Designing a minibinder for a Siphonobacter nuclease

Target nuclease (possibly one domain of the protein): MAARLASNLLIENLKQEVNGLLYTSESDAPFEVNALPEWQEETPPEAEALRTLLGLEADVPVKIQKIESFFRPLLKTYDWFGEEENQTVERYQQLKSFVATQLTKPQVYRVGEVEIDIYIVGQSVDGPWVSLKTKATETE

Starting binder: NNKPERFERILRRLLERALRSKNRSFREFFIERLLEFLYRLRNGGGGGRFDVIEIRLFIRFVERKLRREEQ

Here is the predicted structure of the unmutated complex.
């Protein structure tokens, strides 16, 4: 098991993992890495606590998603893929592995509809919580 | 609610650019694929939802290749 990074190094390494990487849905969005110092509990926030943390109205939908489900479509490959497409999938695999090894109690939150803010929230080994944020566009 | 129409418009523009390429194997490969995606869009996904992620990834792939061919 790889050594786990304290929060300050974790944030810097996480920023490097996602630098130049886009999350692709019906739109493309970069990832943002932030400390979450307002959350000092030992469990991930429940949806209501997340609304408070983000300053959201009570009627904004918040859905919890498993880490595996977040990454599964990003790790899918297609028969027309070239080198650049395969490299992007490899970066998603590296990000998934980084989150799995460096964060405890990771949880994915999908906030809103159509224009969805997606937060991956997890705890560093020294206690502080961090968030990895991106955005999706999903119309029906 | 015009997602399939938007993708169709983009794919048709890419098809027109691909048809102008002087590289025969590039034309044959991309034209076949572009027509396949256009077919999927017109048939509403065939037997399920069309894969919007695949289409967007393919559009970026084709745009990148066309830019290299046009340089």
């Amino acid at each position: 098991m790889a050594a786990r990074l304290a929060s300050n190094l974790l944030i810097e390494n996480l920023k490097q993992e996602v630098n130049g990487l886009l999350y692709t849905s019906e739109s493309d969005a970069p990832f943002e890495v932030n400390a979450l110092p307002e959350w000092q509990e030992e469990t991930p926030p429940e949806a209501e606590a997340l609304r408070t943390l983000l300053g959201l109205e009570a009627d904004v939908p918040v859905k919890i998603q498993k880490i595996e489900s977040f990454f599964r479509p990003l790790l899918k490959t297609y028969d027309w893929f070239g080198e650049e497409e395969n490299q992007t999938v490899e970066r998603y695999q590296q990000l998934k592995s980084f989150v799995a090894t460096q964060l405890t109690k990771p949880q994915v939150y999908r906030v809103g509809e159509v224009e969805i803010d997606i937060y991956i929230v997890g705890q560093s080994v020294d206690g502080p919580w961090v968030s990895l944020k991106t955005k999706a566009t999903e119309t029906e | 609610n015009n997602k399939p129409e938007r993708f169709e418009r983009i794919l048709r523009r890419l098809l027109e650019r691909a048809l102008r390429s002087k590289n025969r194997s590039f034309r044959e490969f991309f034209i076949e694929r572009l027509l396949e995606f256009l077919y999927r869009l017109r048939n509403g996904g065939g037997g399920g939802r069309f894969d919007v992620i695949e289409i967007r990834l393919f559009i970026r792939f084709v745009e990148r290749k066309l830019r290299r061919e046009e340089q």

All structures and binding effects described here are computed, and none has been measured.

Step 1. Swapping arginine 33 to phenylalanine and tyrosine 39 to arginine has a neutral predicted effect, so the starting binder remains the incumbent. In binder helix 2, Arg33 forms a salt bridge with target Asp79 and touches target Trp80. Phe33 rests against both, and binder Phe37 joins it at Trp80, so added packing may offset the lost charge pair. Position 39 makes no lasting contact either way.

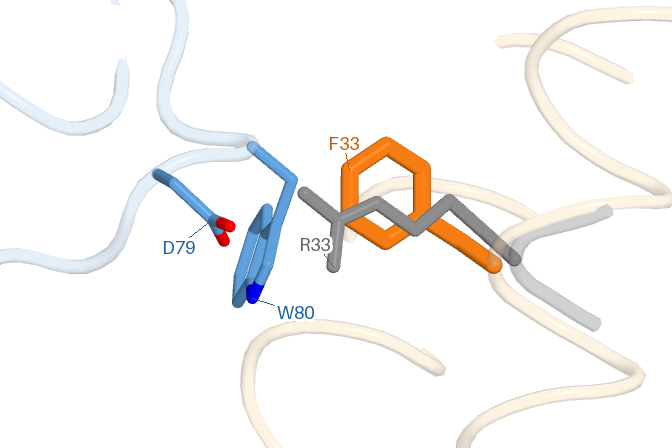
Arginine 33 to phenylalanine beside target Asp79 and Trp80, with the old side chain gray, the new one orange and target residues blue. Throughout, dashed lines are the polar contacts of just the one model drawn; only those that persist from model to model count as bonds in the text.

Step 2. With phenylalanine 58 to aspartate and arginine 64 to isoleucine, both in helix 3, the predicted effect is strongly negative. In the incumbent, Phe58 lies against target Trp80 and Arg64 pairs with target Glu84 and Glu85. The variant cannot be placed reliably, but putting a charge beside an aromatic ring and removing a partner for the acids could each be costly.

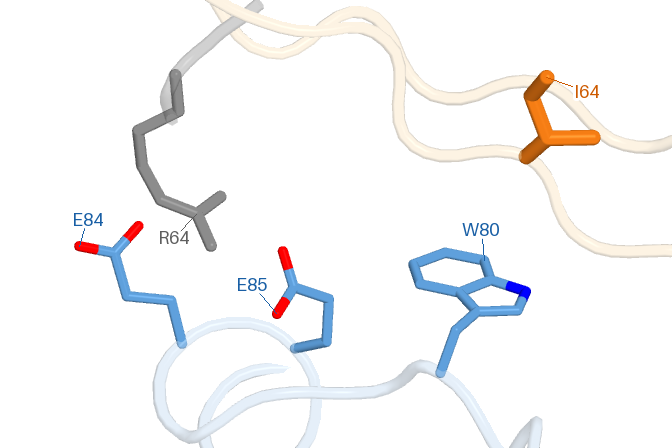
Arginine 64 to isoleucine, laid onto the earlier design's pose, with target Trp80, Glu84 and Glu85.

Step 3. Arginine 33 to leucine, isoleucine 53 to tyrosine and phenylalanine 61 to alanine have a positive predicted effect and form the new incumbent. Leu33 gives up target Asp79 but keeps Trp80. In helix 3, Ile53 only grazes target Thr24 and Pro73, whereas Tyr53 sits against Pro73. Ala61 still touches target Trp80 but no longer Glu85. Binder Phe37 also reaches Trp80, and binder Arg6 pairs with target Glu26. A closer fit around the tryptophan is plausible, though no single swap can take the credit.

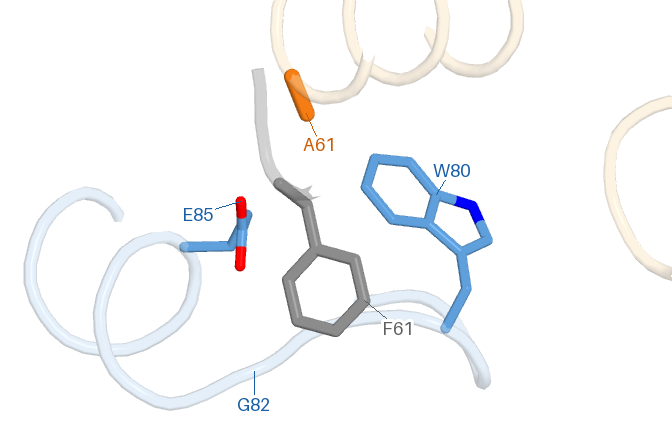
Phenylalanine 61 to alanine near target Trp80, Gly82 and Glu85.

Step 4. Arginine 6 to leucine, glutamate 54 to phenylalanine and arginine 68 to histidine give a sharply negative predicted effect. The incumbent's Arg6, in helix 1, pairs with target Glu26, and its Arg68 with target Glu84. Its Glu54, in helix 3, touches target Tyr78 and hydrogen-bonds to Trp80. No trustworthy complex emerges, perhaps because these polar anchors go together.

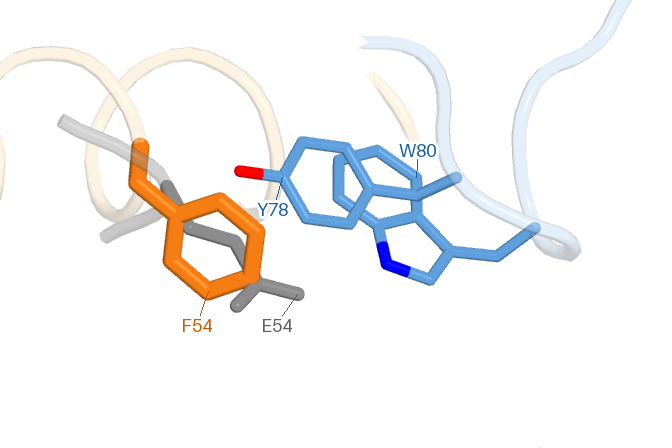
Glutamate 54 to phenylalanine beside target Tyr78 and Trp80.

Step 5. For glutamate 36 to arginine with lysine 65 to glutamate, the predicted effect is positive, and this pair is carried forward. Position 36 in helix 2, previously without a steady partner, now forms a salt bridge with target Asp79. Position 65 in helix 3 loses its bridges to target Glu84 and Glu85. Elsewhere, binder Tyr53 meets target Thr24, and binder Arg56 engages target Ser25 and Asp28. Pairing with Asp79 may outweigh the loss, but neither swap is tested alone.

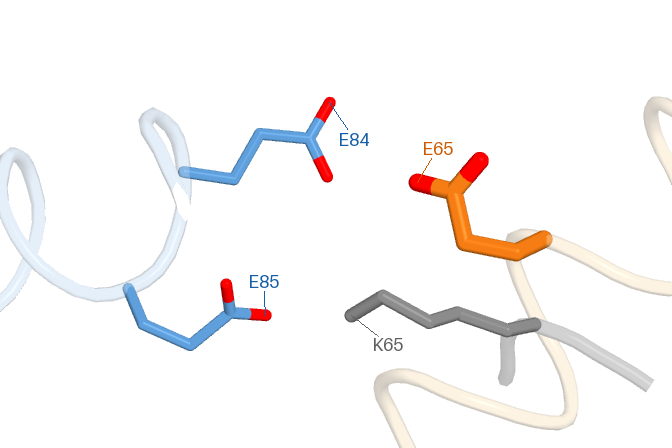
Lysine 65 to glutamate near target Glu84 and Glu85.

Step 6. Phenylalanine 58 to tyrosine alone has a negative predicted effect. Either ring lies against target Trp80, so the contacts do not explain the drop. The added hydroxyl may be awkward to accommodate there.

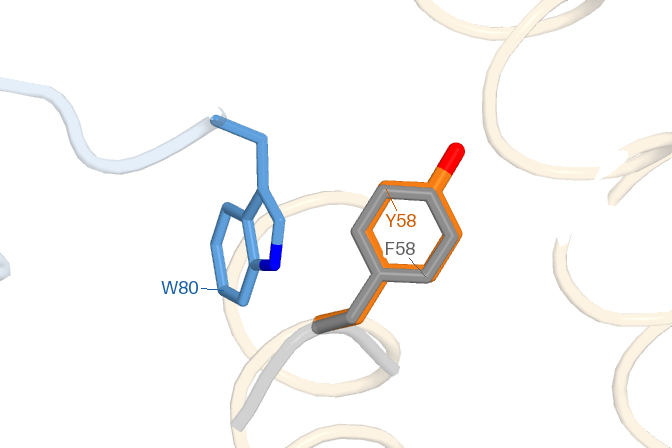
Phenylalanine 58 to tyrosine against target Trp80.

Step 7. Changing arginine 6 to histidine, aspartate 51 to leucine and glutamate 54 to tyrosine brings a large negative predicted effect. The variant has no dependable placement. The incumbent uses Arg6 to pair with target Glu26, the loop residue Asp51 to hydrogen-bond to target Tyr78, and Glu54 to bond to target Trp80. As in step 4, losing several polar links at once is a likely cause.

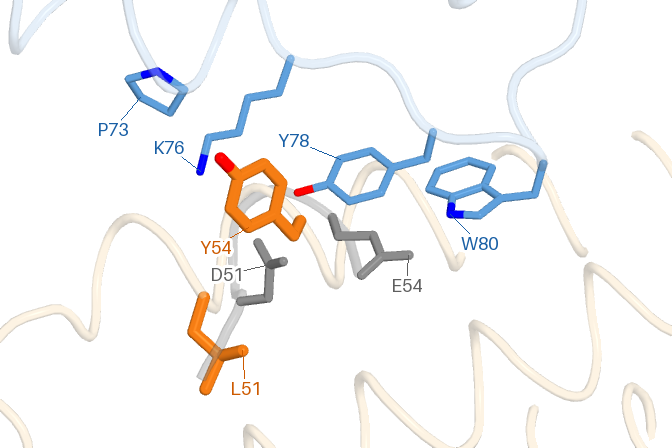
Glutamate 54 to tyrosine and aspartate 51 to leucine, with target Pro73, Lys76, Tyr78 and Trp80.

Step 8. Glutamate 54 to valine, phenylalanine 58 to tyrosine and arginine 60 to histidine are strongly negative in predicted effect. Again the binding arrangement is uncertain. Valine's side chain cannot reproduce Glu54's hydrogen bond to target Trp80, and Tyr58 is already unfavorable alone. Histidine, shorter and mostly uncharged, is probably a poor substitute for Arg60 of helix 3, which bonds to target Thr24 and Asp28.

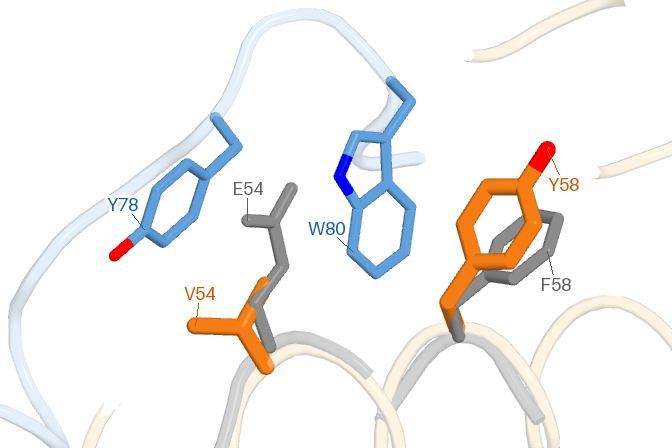
Glutamate 54 to valine and phenylalanine 58 to tyrosine beside target Tyr78 and Trp80.

Step 9. When tyrosine 53 goes to glutamate, glutamate 54 to threonine and arginine 60 to lysine, the predicted effect is heavily negative. Tyr53 rests on target Thr24 and Leu74, while Glu53 merely brushes Thr24. Thr54 keeps target Tyr78 but loses Trp80, and Lys60 keeps target Asp28 but loses the bond to Thr24. The binder shifts, and its Arg6, Arg36 and Phe37 lose their partners, suggesting that helix 3 helps position the other helices.

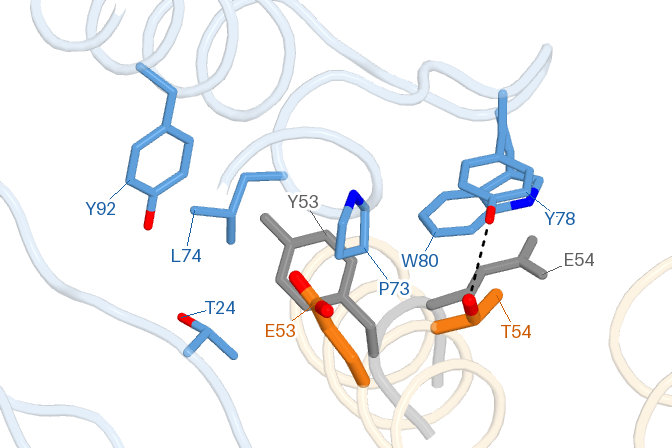
Tyrosine 53 to glutamate and glutamate 54 to threonine, with target Thr24, Pro73, Leu74, Tyr78, Trp80 and Tyr92.

Step 10. Arginine 56 to leucine has a positive predicted effect and joins the incumbent. From helix 3, Arg56 hydrogen-bonds to the backbone of target Ser25 and Glu26 and pairs with Asp28. Leu56 simply nestles against Ser25 and Glu26. Binder Arg60 trades its hydrogen bond to target Thr24 for one to the Ser25 backbone and lies against Asp28. One arginine may be enough for this loop, with leucine supplying packing without a competing charge.

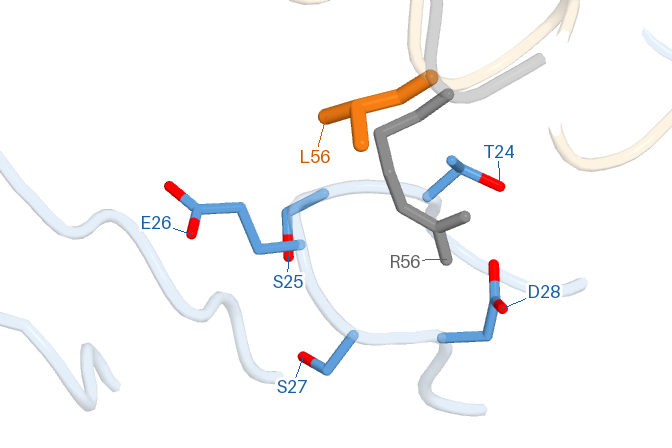
Arginine 56 to leucine along the target loop from Thr24 to Asp28.

Step 11. Lysine 3 to arginine, phenylalanine 7 to tryptophan and leucine 33 to phenylalanine produce a strongly negative predicted effect. In helix 1, Arg3 drops Lys3's salt bridge with target Glu26 and engages target Thr139 and Glu140, while Trp7 newly touches Glu26. Phe33 keeps target Trp80, but binder Phe37 loses it. Crowding is possible, though the responsible swap is unclear.

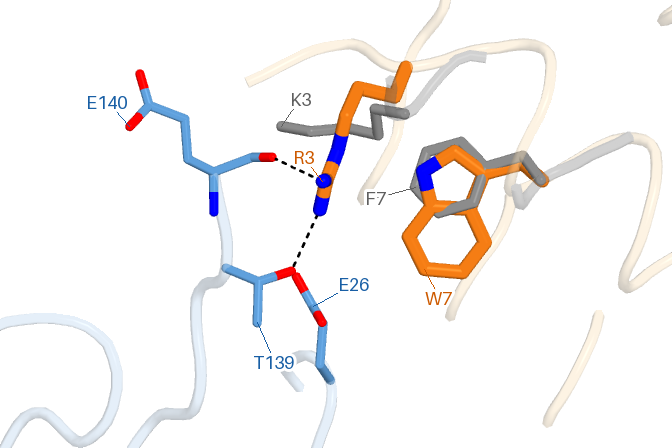
Lysine 3 to arginine and phenylalanine 7 to tryptophan near target Glu26, Thr139 and Glu140, with the old binder laid onto the new pose.

Step 12. For phenylalanine 7 to tryptophan with valine 52 to glutamate, the predicted effect is negligible, and the incumbent stays. Neither original residue holds a steady contact, nor does Trp7 here. Glu52, in helix 3, brings a like charge near target Glu26, while binder Lys3 gains contact with target Thr139. Both positions appear peripheral.

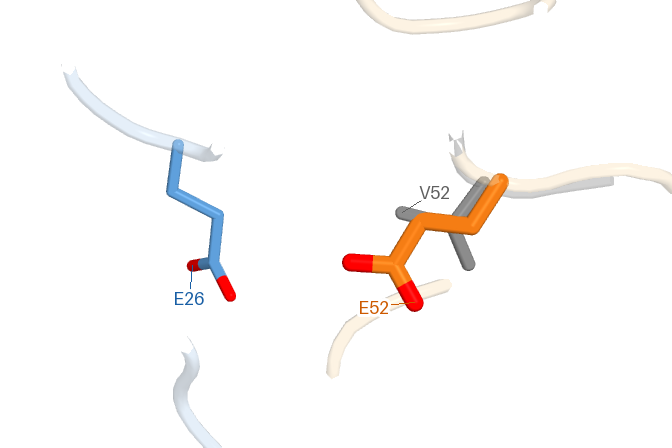
Valine 52 to glutamate near target Glu26.

Step 13. Glutamate 54 to lysine, by itself, has a large negative predicted effect. Although Glu54 sits near the like-charged target Asp79, reversing its charge does not help. Lys54 keeps only target Tyr78, losing the packing and hydrogen bond with Trp80, and binder Arg36 loses Asp79. Glutamate probably accepts a bond from the tryptophan's ring NH, which lysine cannot do. That loss could also contribute in steps 4, 7, 8 and 9.

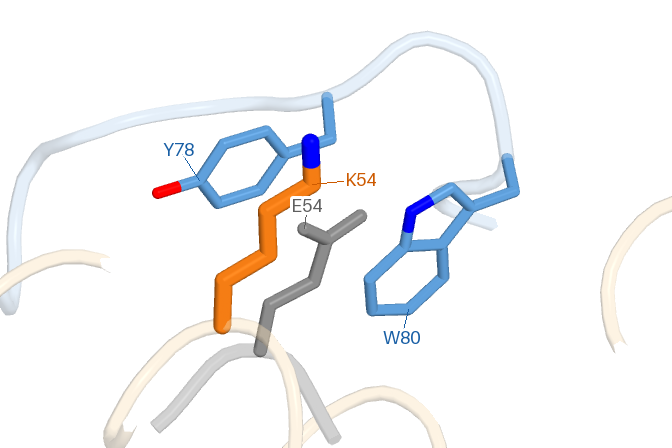
Glutamate 54 to lysine beside target Tyr78 and Trp80.

Step 14. Leucine 33 to alanine, leucine 56 to phenylalanine and leucine 57 to glutamate yield a steeply negative predicted effect. Ala33 no longer reaches target Trp80, while Phe56 keeps Leu56's partners. Glu57 loses target Thr24 and sets a charge against target Trp80 and Phe81. Binder Asp51 gains a salt bridge with target Lys76, but binder Lys3, Arg36 and Phe37 lose contacts. A weakened hydrophobic center is a reasonable explanation.

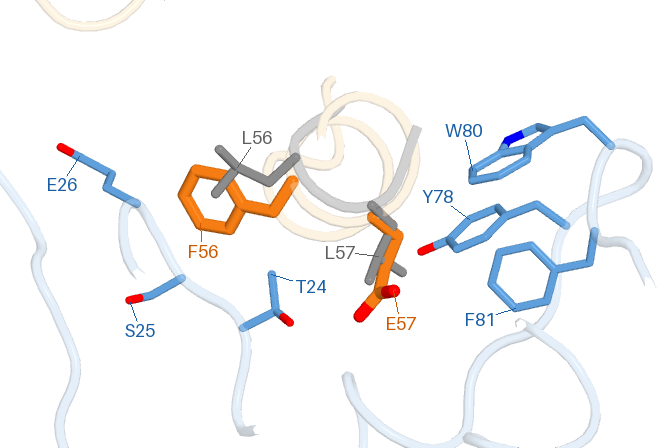
Leucine 57 to glutamate and leucine 56 to phenylalanine, with target Thr24, Ser25, Glu26, Tyr78, Trp80 and Phe81.

Step 15. With lysine 3 to arginine, leucine 33 to tyrosine and tyrosine 53 to histidine, the predicted effect is negative. Arg3 preserves the links to target Glu26 and Thr139, and Tyr33 keeps target Trp80 while adding a hydrogen bond to Asp79. His53 touches target Pro73 instead of Thr24 and Leu74. Its smaller, more polar ring may cost more than the new bond returns.

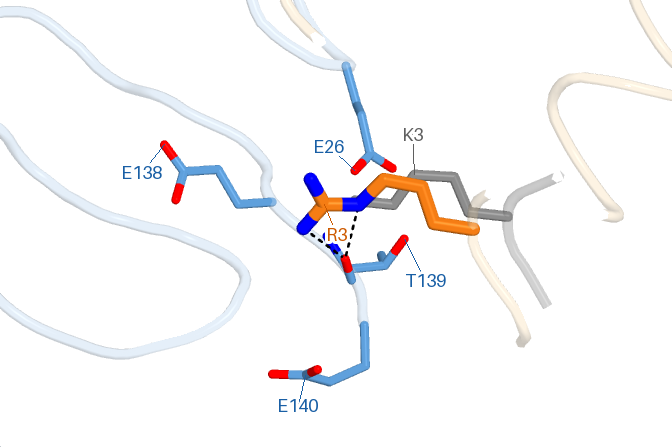
Lysine 3 to arginine with target Glu26, Glu138, Thr139 and Glu140.

Step 16. Lysine 3 to arginine alone leaves predicted binding essentially unchanged, and the incumbent keeps Lys3. Arg3 holds the backbone of target Thr139 but loses the bridge to Glu26. This tolerance suggests that the drops in steps 11 and 15 involve the accompanying swaps.

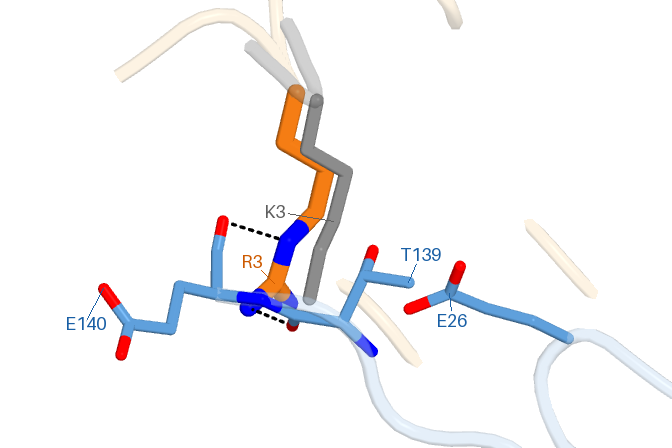
Lysine 3 to arginine near target Glu26, Thr139 and Glu140.

Step 17. Arginine 64 to glutamine has a negative predicted effect. Arg64 pairs with target Glu84 and Glu85, whereas Gln64 only skims Glu84, and binder Arg60 also slips off target Thr24. This acidic patch seems to need a positive charge, consistent with step 2.

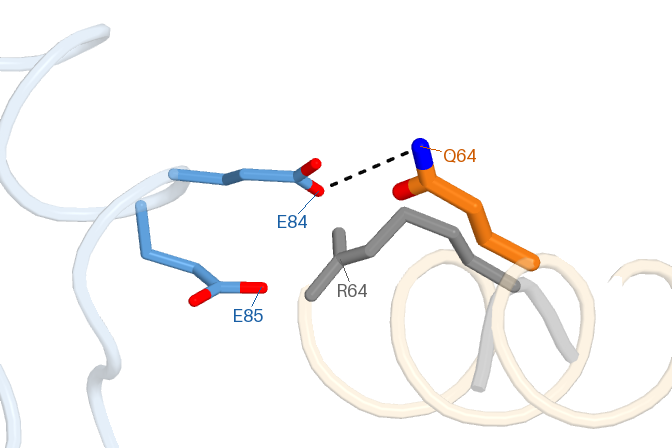
Arginine 64 to glutamine facing target Glu84 and Glu85.

The best design is the incumbent from step 10, carrying Leu33, Arg36, Tyr53, Leu56, Ala61 and Glu65. It is predicted to bind far better than the starting binder, with a confidently modelled interface.

Final binder: NNKPERFERILRRLLERALRSKNRSFREFFIELLLRFLYRLRNGGGGGRFDVYEILLFIRAVERELRREEQ

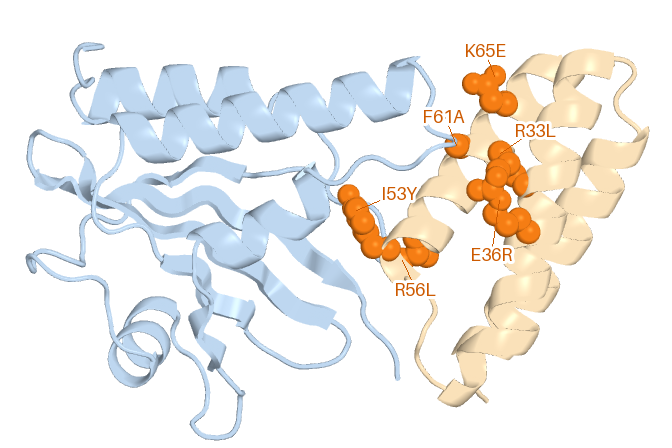
The final complex, with the target pale blue, the binder pale orange and side chains that differ from the start as orange spheres.

The predictions favor a binder that surrounds target Trp80 with nonpolar side chains: Phe29, Leu33, Phe37, Leu57, Phe58 and Ala61. The clearest single requirement is binder Glu54, hydrogen-bonded to that tryptophan, with binder Asp51 nearby holding target Tyr78. Binder Tyr53 and Leu56 supply packing against the target's Thr24 to Glu26 stretch and Leu74.

Around this center, the predictions favor positive binder residues facing the target's acids: Lys3 and Arg6 at Glu26, Arg36 at Asp79, Arg60 at Asp28, Arg64 at Glu84 and Glu85, and Arg68 at Glu84. Among these, only Arg64 is shown to matter by a lone swap, and not every salt bridge is needed, as binder positions 56 and 65 show. The predictions argue against replacing Glu54, neutralizing Arg64 or adding a hydroxyl to Phe58. Less directly, they disfavor acids at binder positions 53, 57 and 58.